User: The target is an acyl carrier protein from Actinomycetes, or possibly one domain of it, and the binder is a nanobody.

Target: MEREEVVTALEKALTEVLDQPVHDLKGDTRLFEDLHLDSTTALETLMALEDTIGLEVDPEELDADDFETVDKFTDFVLKAKA

Starting nanobody: QVQLVESGGGLVRTGGSLRLSCAASGSVSDILLFKWYRQAPGLQREWIATIFDPGYPKYASSVEGRFTGSRENEETVYLYLNNLEPEDTAVYYCEVLDIGPLRNYWGQGTQVTVSS

A model of the two together, with the target as the first chain:
Amino acid sequence: MEREEVVTALEKALTEVLDQPVHDLKGDTRLFEDLHLDSTTALETLMALEDTIGLEVDPEELDADDFETVDKFTDFVLKAKA
Amino acid sequence: QVQLVESGGGLVRTGGSLRLSCAASGSVSDILLFKWYRQAPGLQREWIATIFDPGYPKYASSVEGRFTGSRENEETVYLYLNNLEPEDTAVYYCEVLDIGPLRNYWGQGTQVTVSS
């Protein structure tokens, strides 16, 4: 997958999880501070991506830094899909 | 700011069971998951389990079917060790991913010794 495709999928997942439109995410957007995710919605977002793009989260590799920004999370998703 | 305390380790015979616990305290914000690791002397630390809330556990193949993780509450998780073998002898550590501050925290470990 390309980075743009991951971001589009993330926007769709966040729209569903947060029950409000999420569009035009910037790479430096902070998932918690800017989008107001919490542990529940972060897990729901991962599960939504598993359903939509076949994301398989490696439970050993998941780290707090992966949730810092859209860019960091996109890097994590691309690594998991490689 | 966050303190993790592992407990429940000890000496047990082959085939025995133990319950480990990991309790987080202090300035805990929002915990996404707990991880369990172990390290035998002279070896690299080995990942053995990850436990999400509400109990979406994942295990390393070396312990699957023998170890069971469960989350007691937002700040405490258990790891049940069954059918223990001498090769399970190690210090067991927990790690917490607290996504409020975006930080990982580790405890000091609890010793498990399995005798033949």
């Amino acid at each position: 997958m390309e980075r743009e495709e991951v971001v589009t999928a993330l926007e769709k997942a966040l729209t569903e999880v947060l029950d409000q439109p999420v569009h035009d995410l910037k790479g430096d957007t902070r998932l918690f501070e800017d989008l107001h995710l919490d542990s529940t919605t972060a897990l729901e977002t991962l599960m939504a991506l598993e359903d939509t793009i076949g994301l398989e989260v490696d439970p050993e590799e998941l780290d707090a830094d992966d949730f810092e920004t859209v860019d960091k999370f996109t890097d994590f998703v691309l690594k998991a899909k490689a | 700011q966050v303190q993790l305390v592992e407990s429940g380790g000890g000496l047990v015979r082959t085939g025995g069971s133990l319950r480990l616990s990991c309790a987080a305290s202090g300035s805990v914000s929002d915990i996404l998951l707990f991880k369990w690791y172990r390290q035998a002397p002279g070896l690299q630390r080995e990942w053995i389990a990850t436990i999400f809330d509400p109990g979406y556990p994942k295990y390393a193949s070396s312990v699957e079917g023998r170890f069971t993780g469960s989350r007691e509450n937002e700040e405490t998780v258990y790891l049940y060790l069954n059918n223990l073998e001498p090769e399970d002898t190690a210090v067991y550590y927990c790690e917490v991913l607290d996504i409020g501050p975006l930080r990982n925290y580790w405890g000091q470990g609890t010793q498990v010794t399995v005798s033949s």

Where does it sit?

Expert: Across a helical surface bearing target F32, S39, L43, A64 and F67, and an acidic loop running from target P59 to D63. Numbering is sequential along each chain, without an antibody scheme. All structures and outcomes here are computed predictions, and none is a measurement.

User: Take the binder edits F52Y, P54N and I99V. F52 contacts target L43 and L62, P54 target L43, and I99 target F32 and S39.

Expert: The design scores above the start and becomes the incumbent. The new side chains keep those partners, and binder D53 gains a hydrogen bond to target S39. No single edit can be credited.

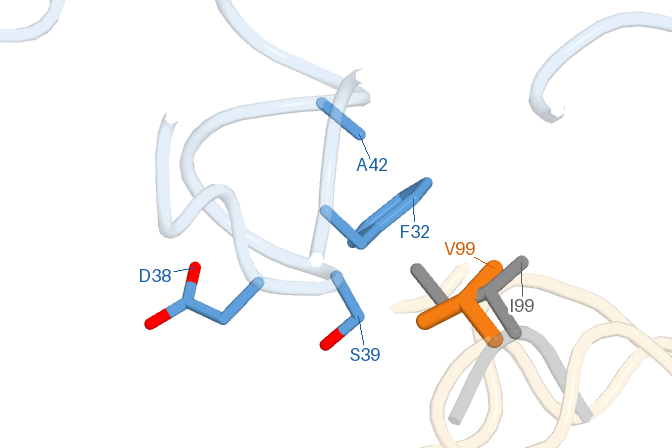
I99V near target F32, D38, S39 and A42, with the old side chain gray, the new orange and the target blue. These views use one predicted model apiece and draw its polar contacts as dashes; a bond that most other predictions lack is treated as absent in the text.

User: What about D53V, in CDR2? The aspartate hydrogen-bonds to target S39 and T40.

Expert: Predicted affinity rises, so V53 carries forward. Valine gives up those bonds but rests against target S39 and L43. Nonpolar contact, with one less negative charge facing an acidic protein, probably outweighs the loss.

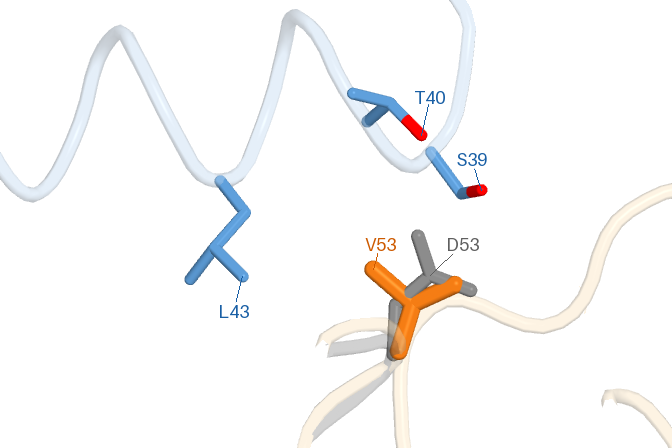
D53V beside target S39, T40 and L43.

User: And D30E, K35L and L97A? D30 hydrogen-bonds to target S39, K35 to the backbone of target E60 and L62, and L97 lies against target D63 and A64.

Expert: Predicted binding is far weaker than the incumbent's. E30 keeps its hydrogen bonds, but L35 and A97 only graze the target, and binder T50 and N104 lose their bonds too. Removing the lysine's grip on the acidic loop is a plausible cause, though not isolated.

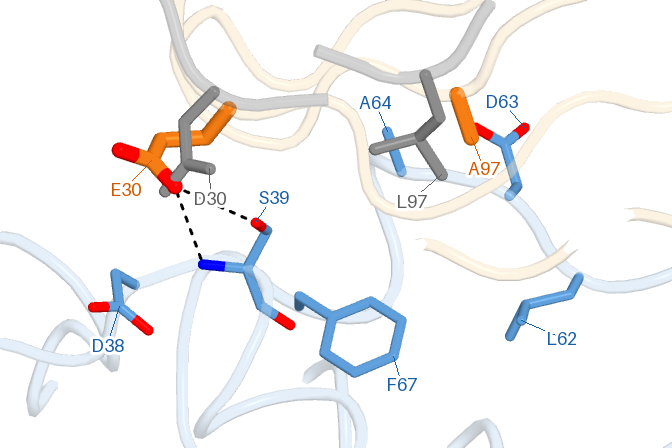
D30E and L97A with target D38, S39, D63 and A64.

User: How do L33A, V53H and P57V fare? L33 touches target L62, V53 target S39 and L43, and P57 nothing consistently.

Expert: They are predicted to be harmless, and the incumbent stays. H53 keeps valine's partners and hydrogen-bonds to target T40, while A33 and V57 make no lasting contact. Binder L32 now reaches target L62, perhaps covering for the shortened neighbor.

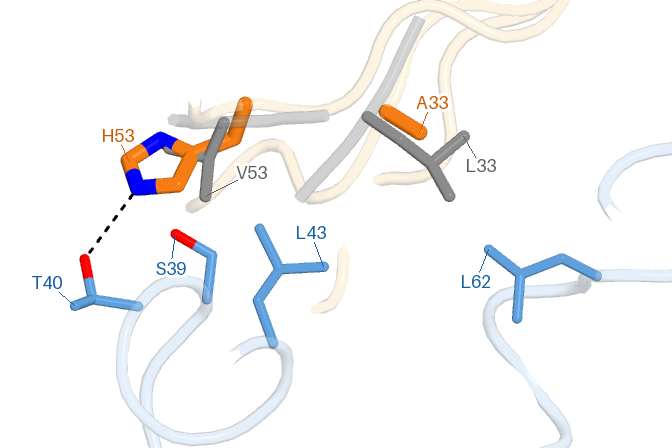
V53H and L33A with target S39, T40, L43 and L62.

User: Consider D30T, in CDR1. The aspartate bonds to both side chain and backbone of target S39, but sits near negatively charged target D38.

Expert: This scores below the incumbent. Threonine only brushes target S39, and the hydrogen bonds disappear. They appear to be worth more than relief from the charge repulsion.

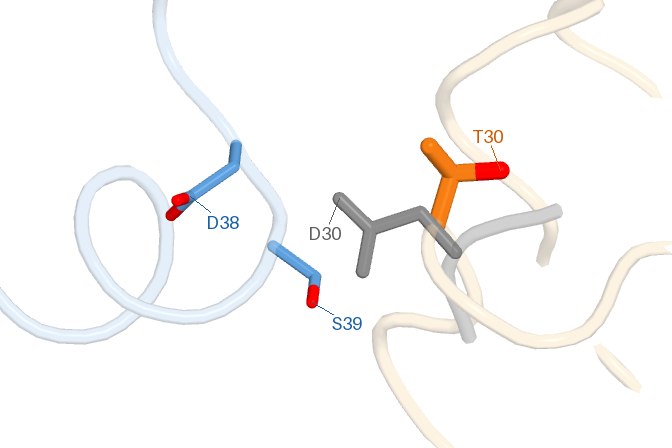
D30T beside target D38 and S39.

User: What does L97T do in CDR3, where leucine meets target D63 and A64?

Expert: Predicted affinity holds level, so L97 stays. Threonine retains target A64, while binder N104 loses its hydrogen bond to target D63. Neither that bond nor leucine's full bulk seems essential.

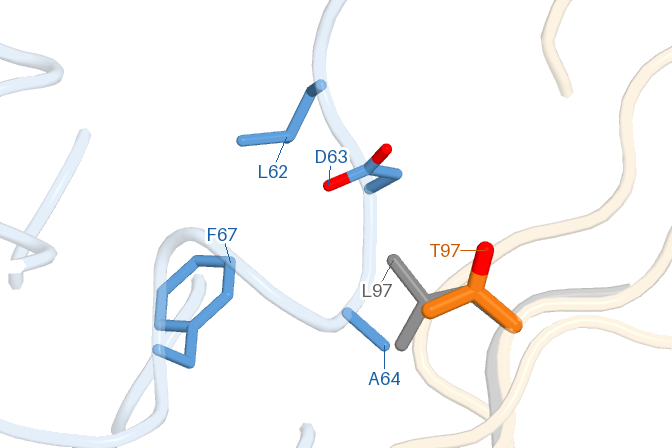
L97T with target L62, D63, A64 and F67.

User: How about L33I, Y52S and L97F? L33 contacts target L62, Y52 target L43 and L62, and L97 target D63 and A64.

Expert: The combination is predicted to be very damaging. No reliable binding position emerges, so contacts cannot explain it. Losing the ring at binder 52 or crowding position 97 might contribute.

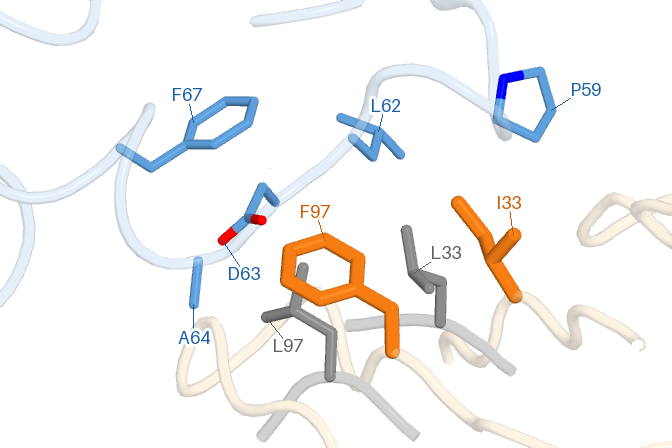
L97F and L33I with target P59, L62, D63 and A64.

User: Take L32I, Y52G and N54D. All the old residues touch target L43; L32 also meets target S39 and F67, and Y52 target L62.

Expert: Predicted binding is weaker. I32 keeps leucine's partners, but G52 scarcely reaches target L43 and D54 only skims target M47. Binder L33 and Y56 move against target L43, apparently without making up for the missing ring. The added negative charge may also hurt.

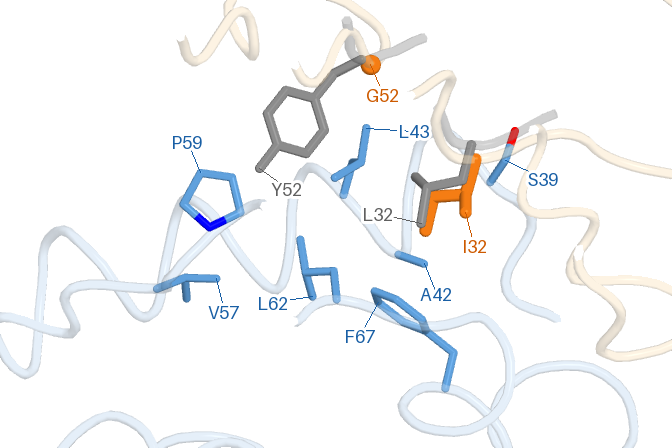
L32I and Y52G with target S39, L43, L62 and F67.

User: And L33M, K58D and L102P? L33 rests on target L62, K58 on target P59, and L102 on target F32 and E68.

Expert: The design scores about even with the incumbent and is not adopted. M33 and D58 keep their partners, and P102 lies against target F32, A64 and F67. Proline probably supplies enough nonpolar surface, and the charge at binder 58 seems unimportant.

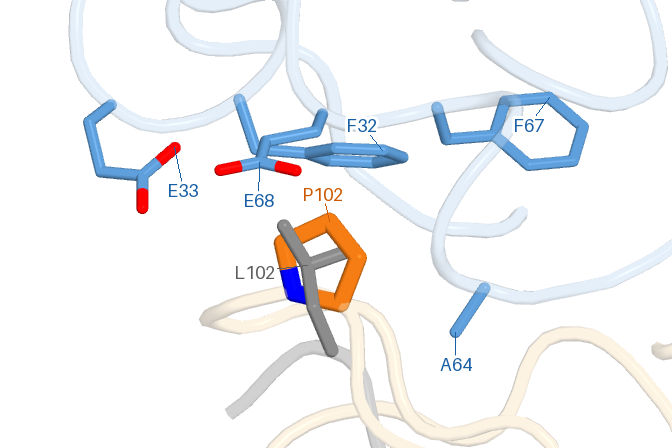
L102P near target F32, A64, F67 and E68.

User: What of V28I, L32F and K58G? V28 has no stable contact, L32 meets target S39, L43 and F67, and K58 target P59.

Expert: They are predicted to be tolerated, leaving the incumbent in place. Binder F32 extends to target A42 and L46, G58 nearly lets go of target P59, and I28 stays clear. A gain and a loss may cancel, or neither may matter much.

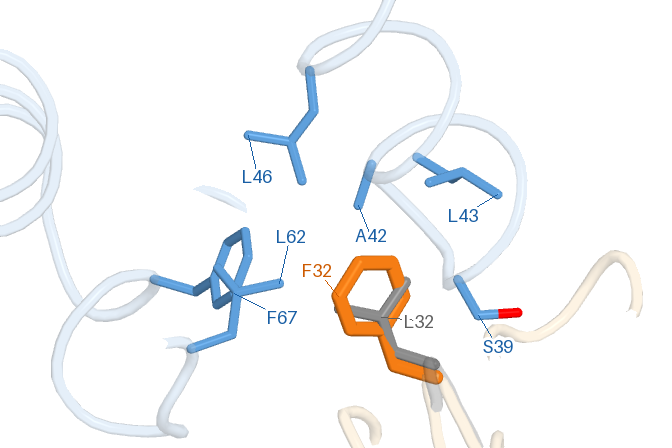
L32F among target S39, A42, L43, L46 and F67.

User: Consider Y52K, L102I and N104Y. Y52 contacts target L43 and L62, L102 target F32 and E68, and N104 hydrogen-bonds to target D63.

Expert: Predicted affinity falls sharply, and the complex cannot be modelled with confidence. A charged lysine would suit the target's leucines poorly, but any of the edits could be responsible.

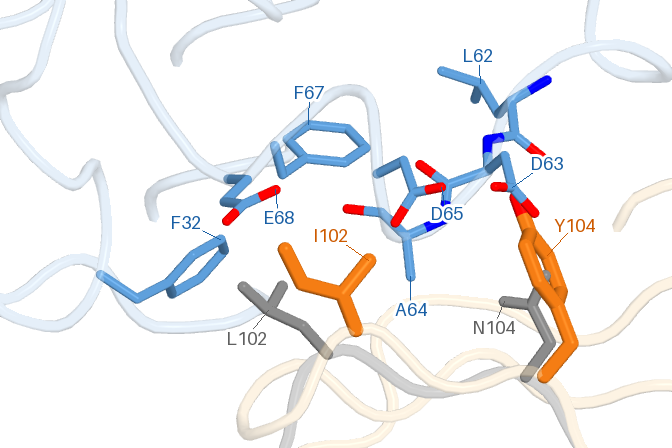
N104Y and L102I, laid onto the earlier design's pose, near target F32, D63 and E68.

User: What about D30P, L33K and Y52S? D30 hydrogen-bonds to target S39, L33 touches target L62, and Y52 target L43 and L62.

Expert: This scores far below the incumbent, with no trustworthy pose to read contacts from. Proline cannot make aspartate's hydrogen bonds and serine lacks tyrosine's ring, so several supports may go at once.

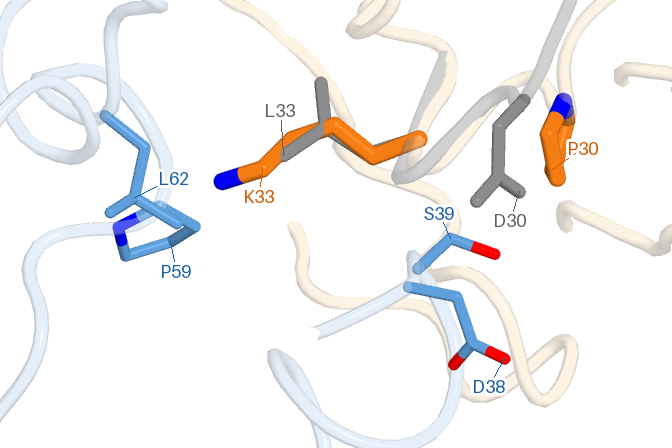
L33K and D30P, laid onto the earlier design's pose, near target D38, S39 and L62.

User: And V53L, Y56R and R103E? V53 rests on target S39 and L43, Y56 has no regular partner, and R103 grazes target A64.

Expert: Together they are predicted to be harmful. L53 contacts target S39 and T40, and both it and binder Y52 lose target L43. R56 and E103 remain peripheral. Poorer coverage of that leucine, or a glutamate near an acidic target, could explain the decline.

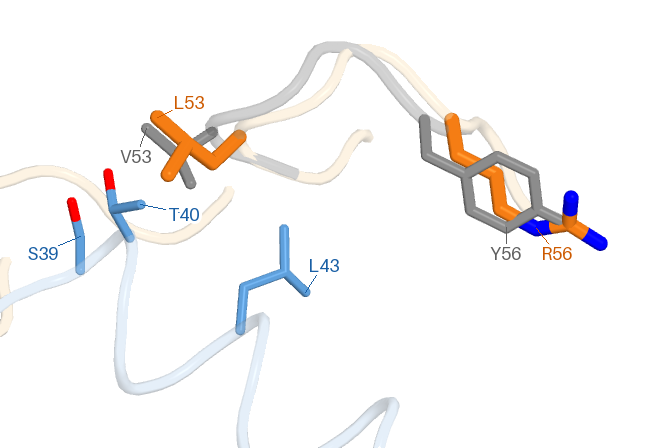
V53L and Y56R with target S39, T40 and L43.

User: How do L33Y, L97I and R103E fare? L33 meets target L62, L97 target D63 and A64, and R103 just reaches target A64.

Expert: Predicted binding is much weaker. Y33 adds hydrogen bonds to the backbone of target L62 and D63, I97 keeps target A64, and E103 stays marginal. The contacts do not explain so large a drop; tyrosine's bulk and the charge reversal are both candidates.

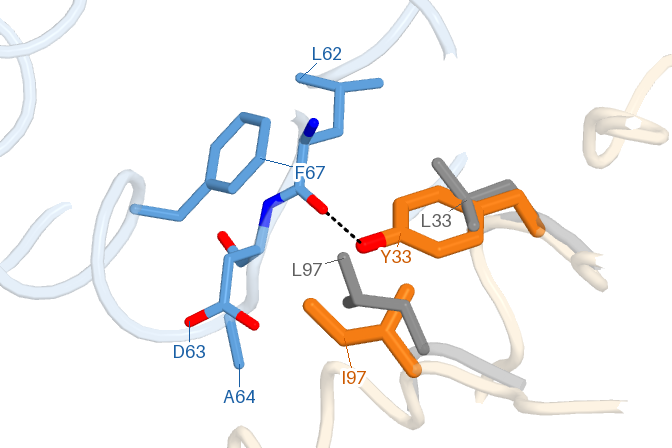
L97I and L33Y with target L62, D63, A64 and F67.

User: Take L32F, L33S and Y56G. L32 contacts target S39, L43 and F67, L33 target L62, and Y56 nothing consistently.

Expert: The set is predicted to be advantageous and becomes the incumbent. Binder F32 keeps leucine's partners and adds target A42, L46 and L62, while S33 and G56 make no lasting contact. Binder L97 gains target F67. Since L32F brought no gain in its earlier combination, a smaller neighbor may help the ring settle, though no edit is isolated.

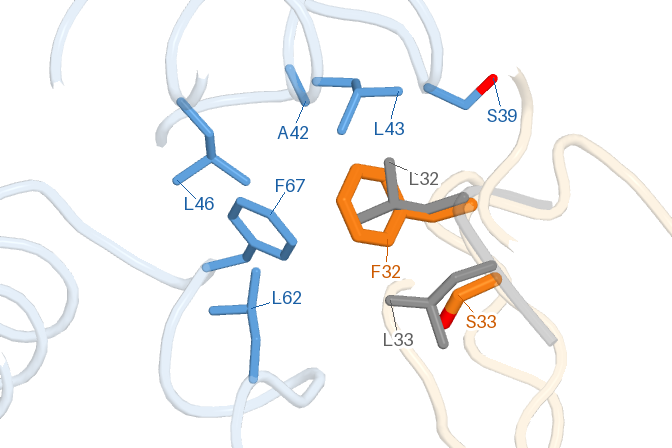
L32F and L33S with target A42, L43, L46, L62 and F67.

User: What about V28I, P57V and R103K? V28 and P57 lack stable contacts, and R103 brushes target A64.

Expert: Predicted affinity is essentially unchanged, and the incumbent stands. The replacements are just as remote from the target, which probably explains it.

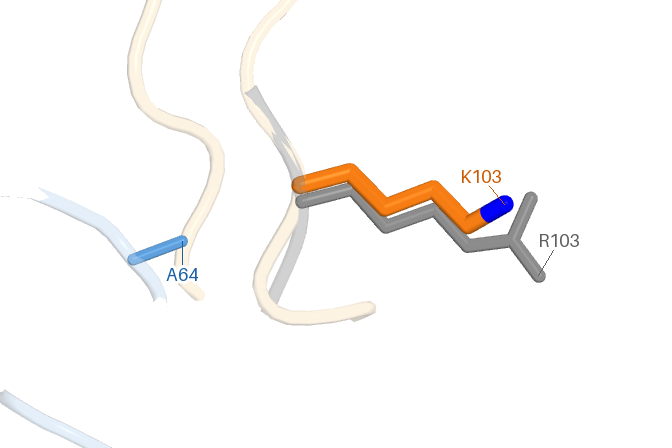
R103K near target A64.

User: And R103K by itself, with arginine just skimming target A64?

Expert: It is predicted to be harmless, with no gain to carry forward. Lysine keeps the faint contact and the positive charge, so the two seem interchangeable.

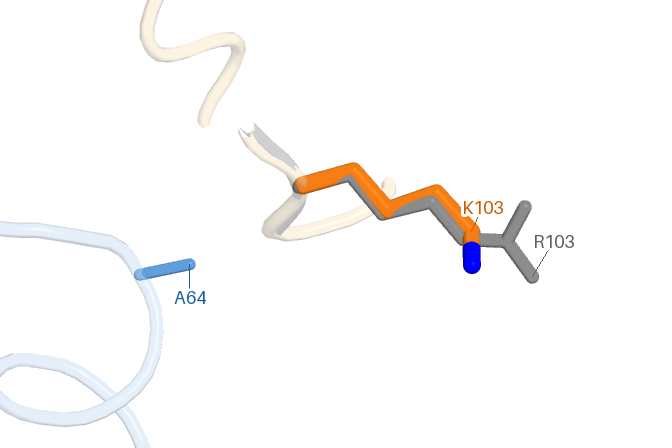
R103K beside target A64.

User: Consider K35R, L102G and N104V. K35 hydrogen-bonds to the backbone of target E60 and L62, and N104 to that of target A64. L102 lies against target F32, A64, F67 and E68.

Expert: The design scores far below the incumbent and has no dependable pose. Glycine removes a nonpolar side chain, valine's cannot hydrogen-bond, and arginine may fit the loop less well than lysine. Their shares cannot be separated.

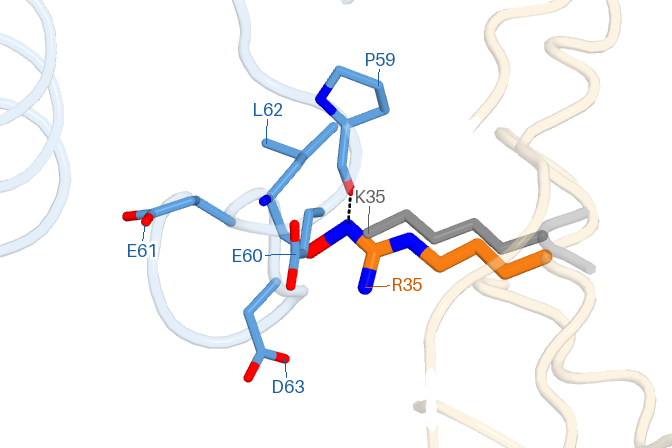
K35R beside target P59, E60, E61, L62 and D63.

User: Which design is best overall?

Expert: The one carrying L32F, L33S, F52Y, D53V, P54N, Y56G and I99V. It scores far above the start, with a confidently predicted interface.

Final nanobody: QVQLVESGGGLVRTGGSLRLSCAASGSVSDIFSFKWYRQAPGLQREWIATIYVNGGPKYASSVEGRFTGSRENEETVYLYLNNLEPEDTAVYYCEVLDVGPLRNYWGQGTQVTVSS

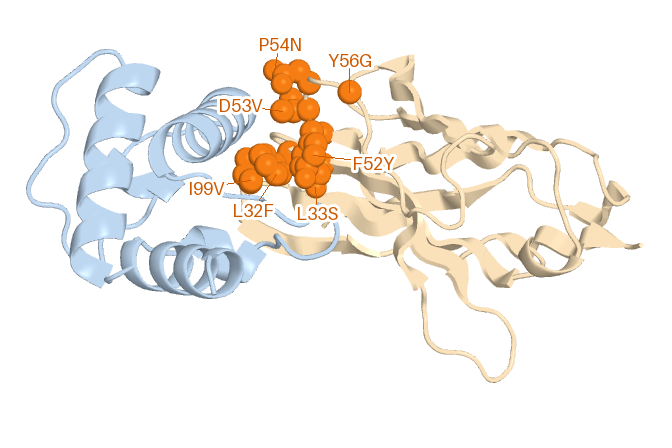
The final complex, target pale blue and binder pale orange, with side chains that differ from the start as orange spheres.

User: What does this target want from a binder?

Expert: The predictions favor nonpolar coverage around target L43, L46, L62 and F67, with hydrogen bonds at its edges. On the binder, that means phenylalanine at 32 beside a small residue at 33, an aromatic ring at 52 and valine at 53. L97, V99 and L102 cover the patch around target F32, A64 and F67, while W47 and T50 hold target P59.

Binder D30 bonds to target S39 and K35 to the acidic loop's backbone, and both look worth keeping. Binder positions 28, 57 and 58 appear flexible in what they accept.

The predictions argue against aspartate at binder 53 and threonine at 30. Less certainly, because these edits come only in combinations, they disfavor losing the ring at 52, replacing K35, tyrosine at 33, glycine at 102 and glutamate at 103.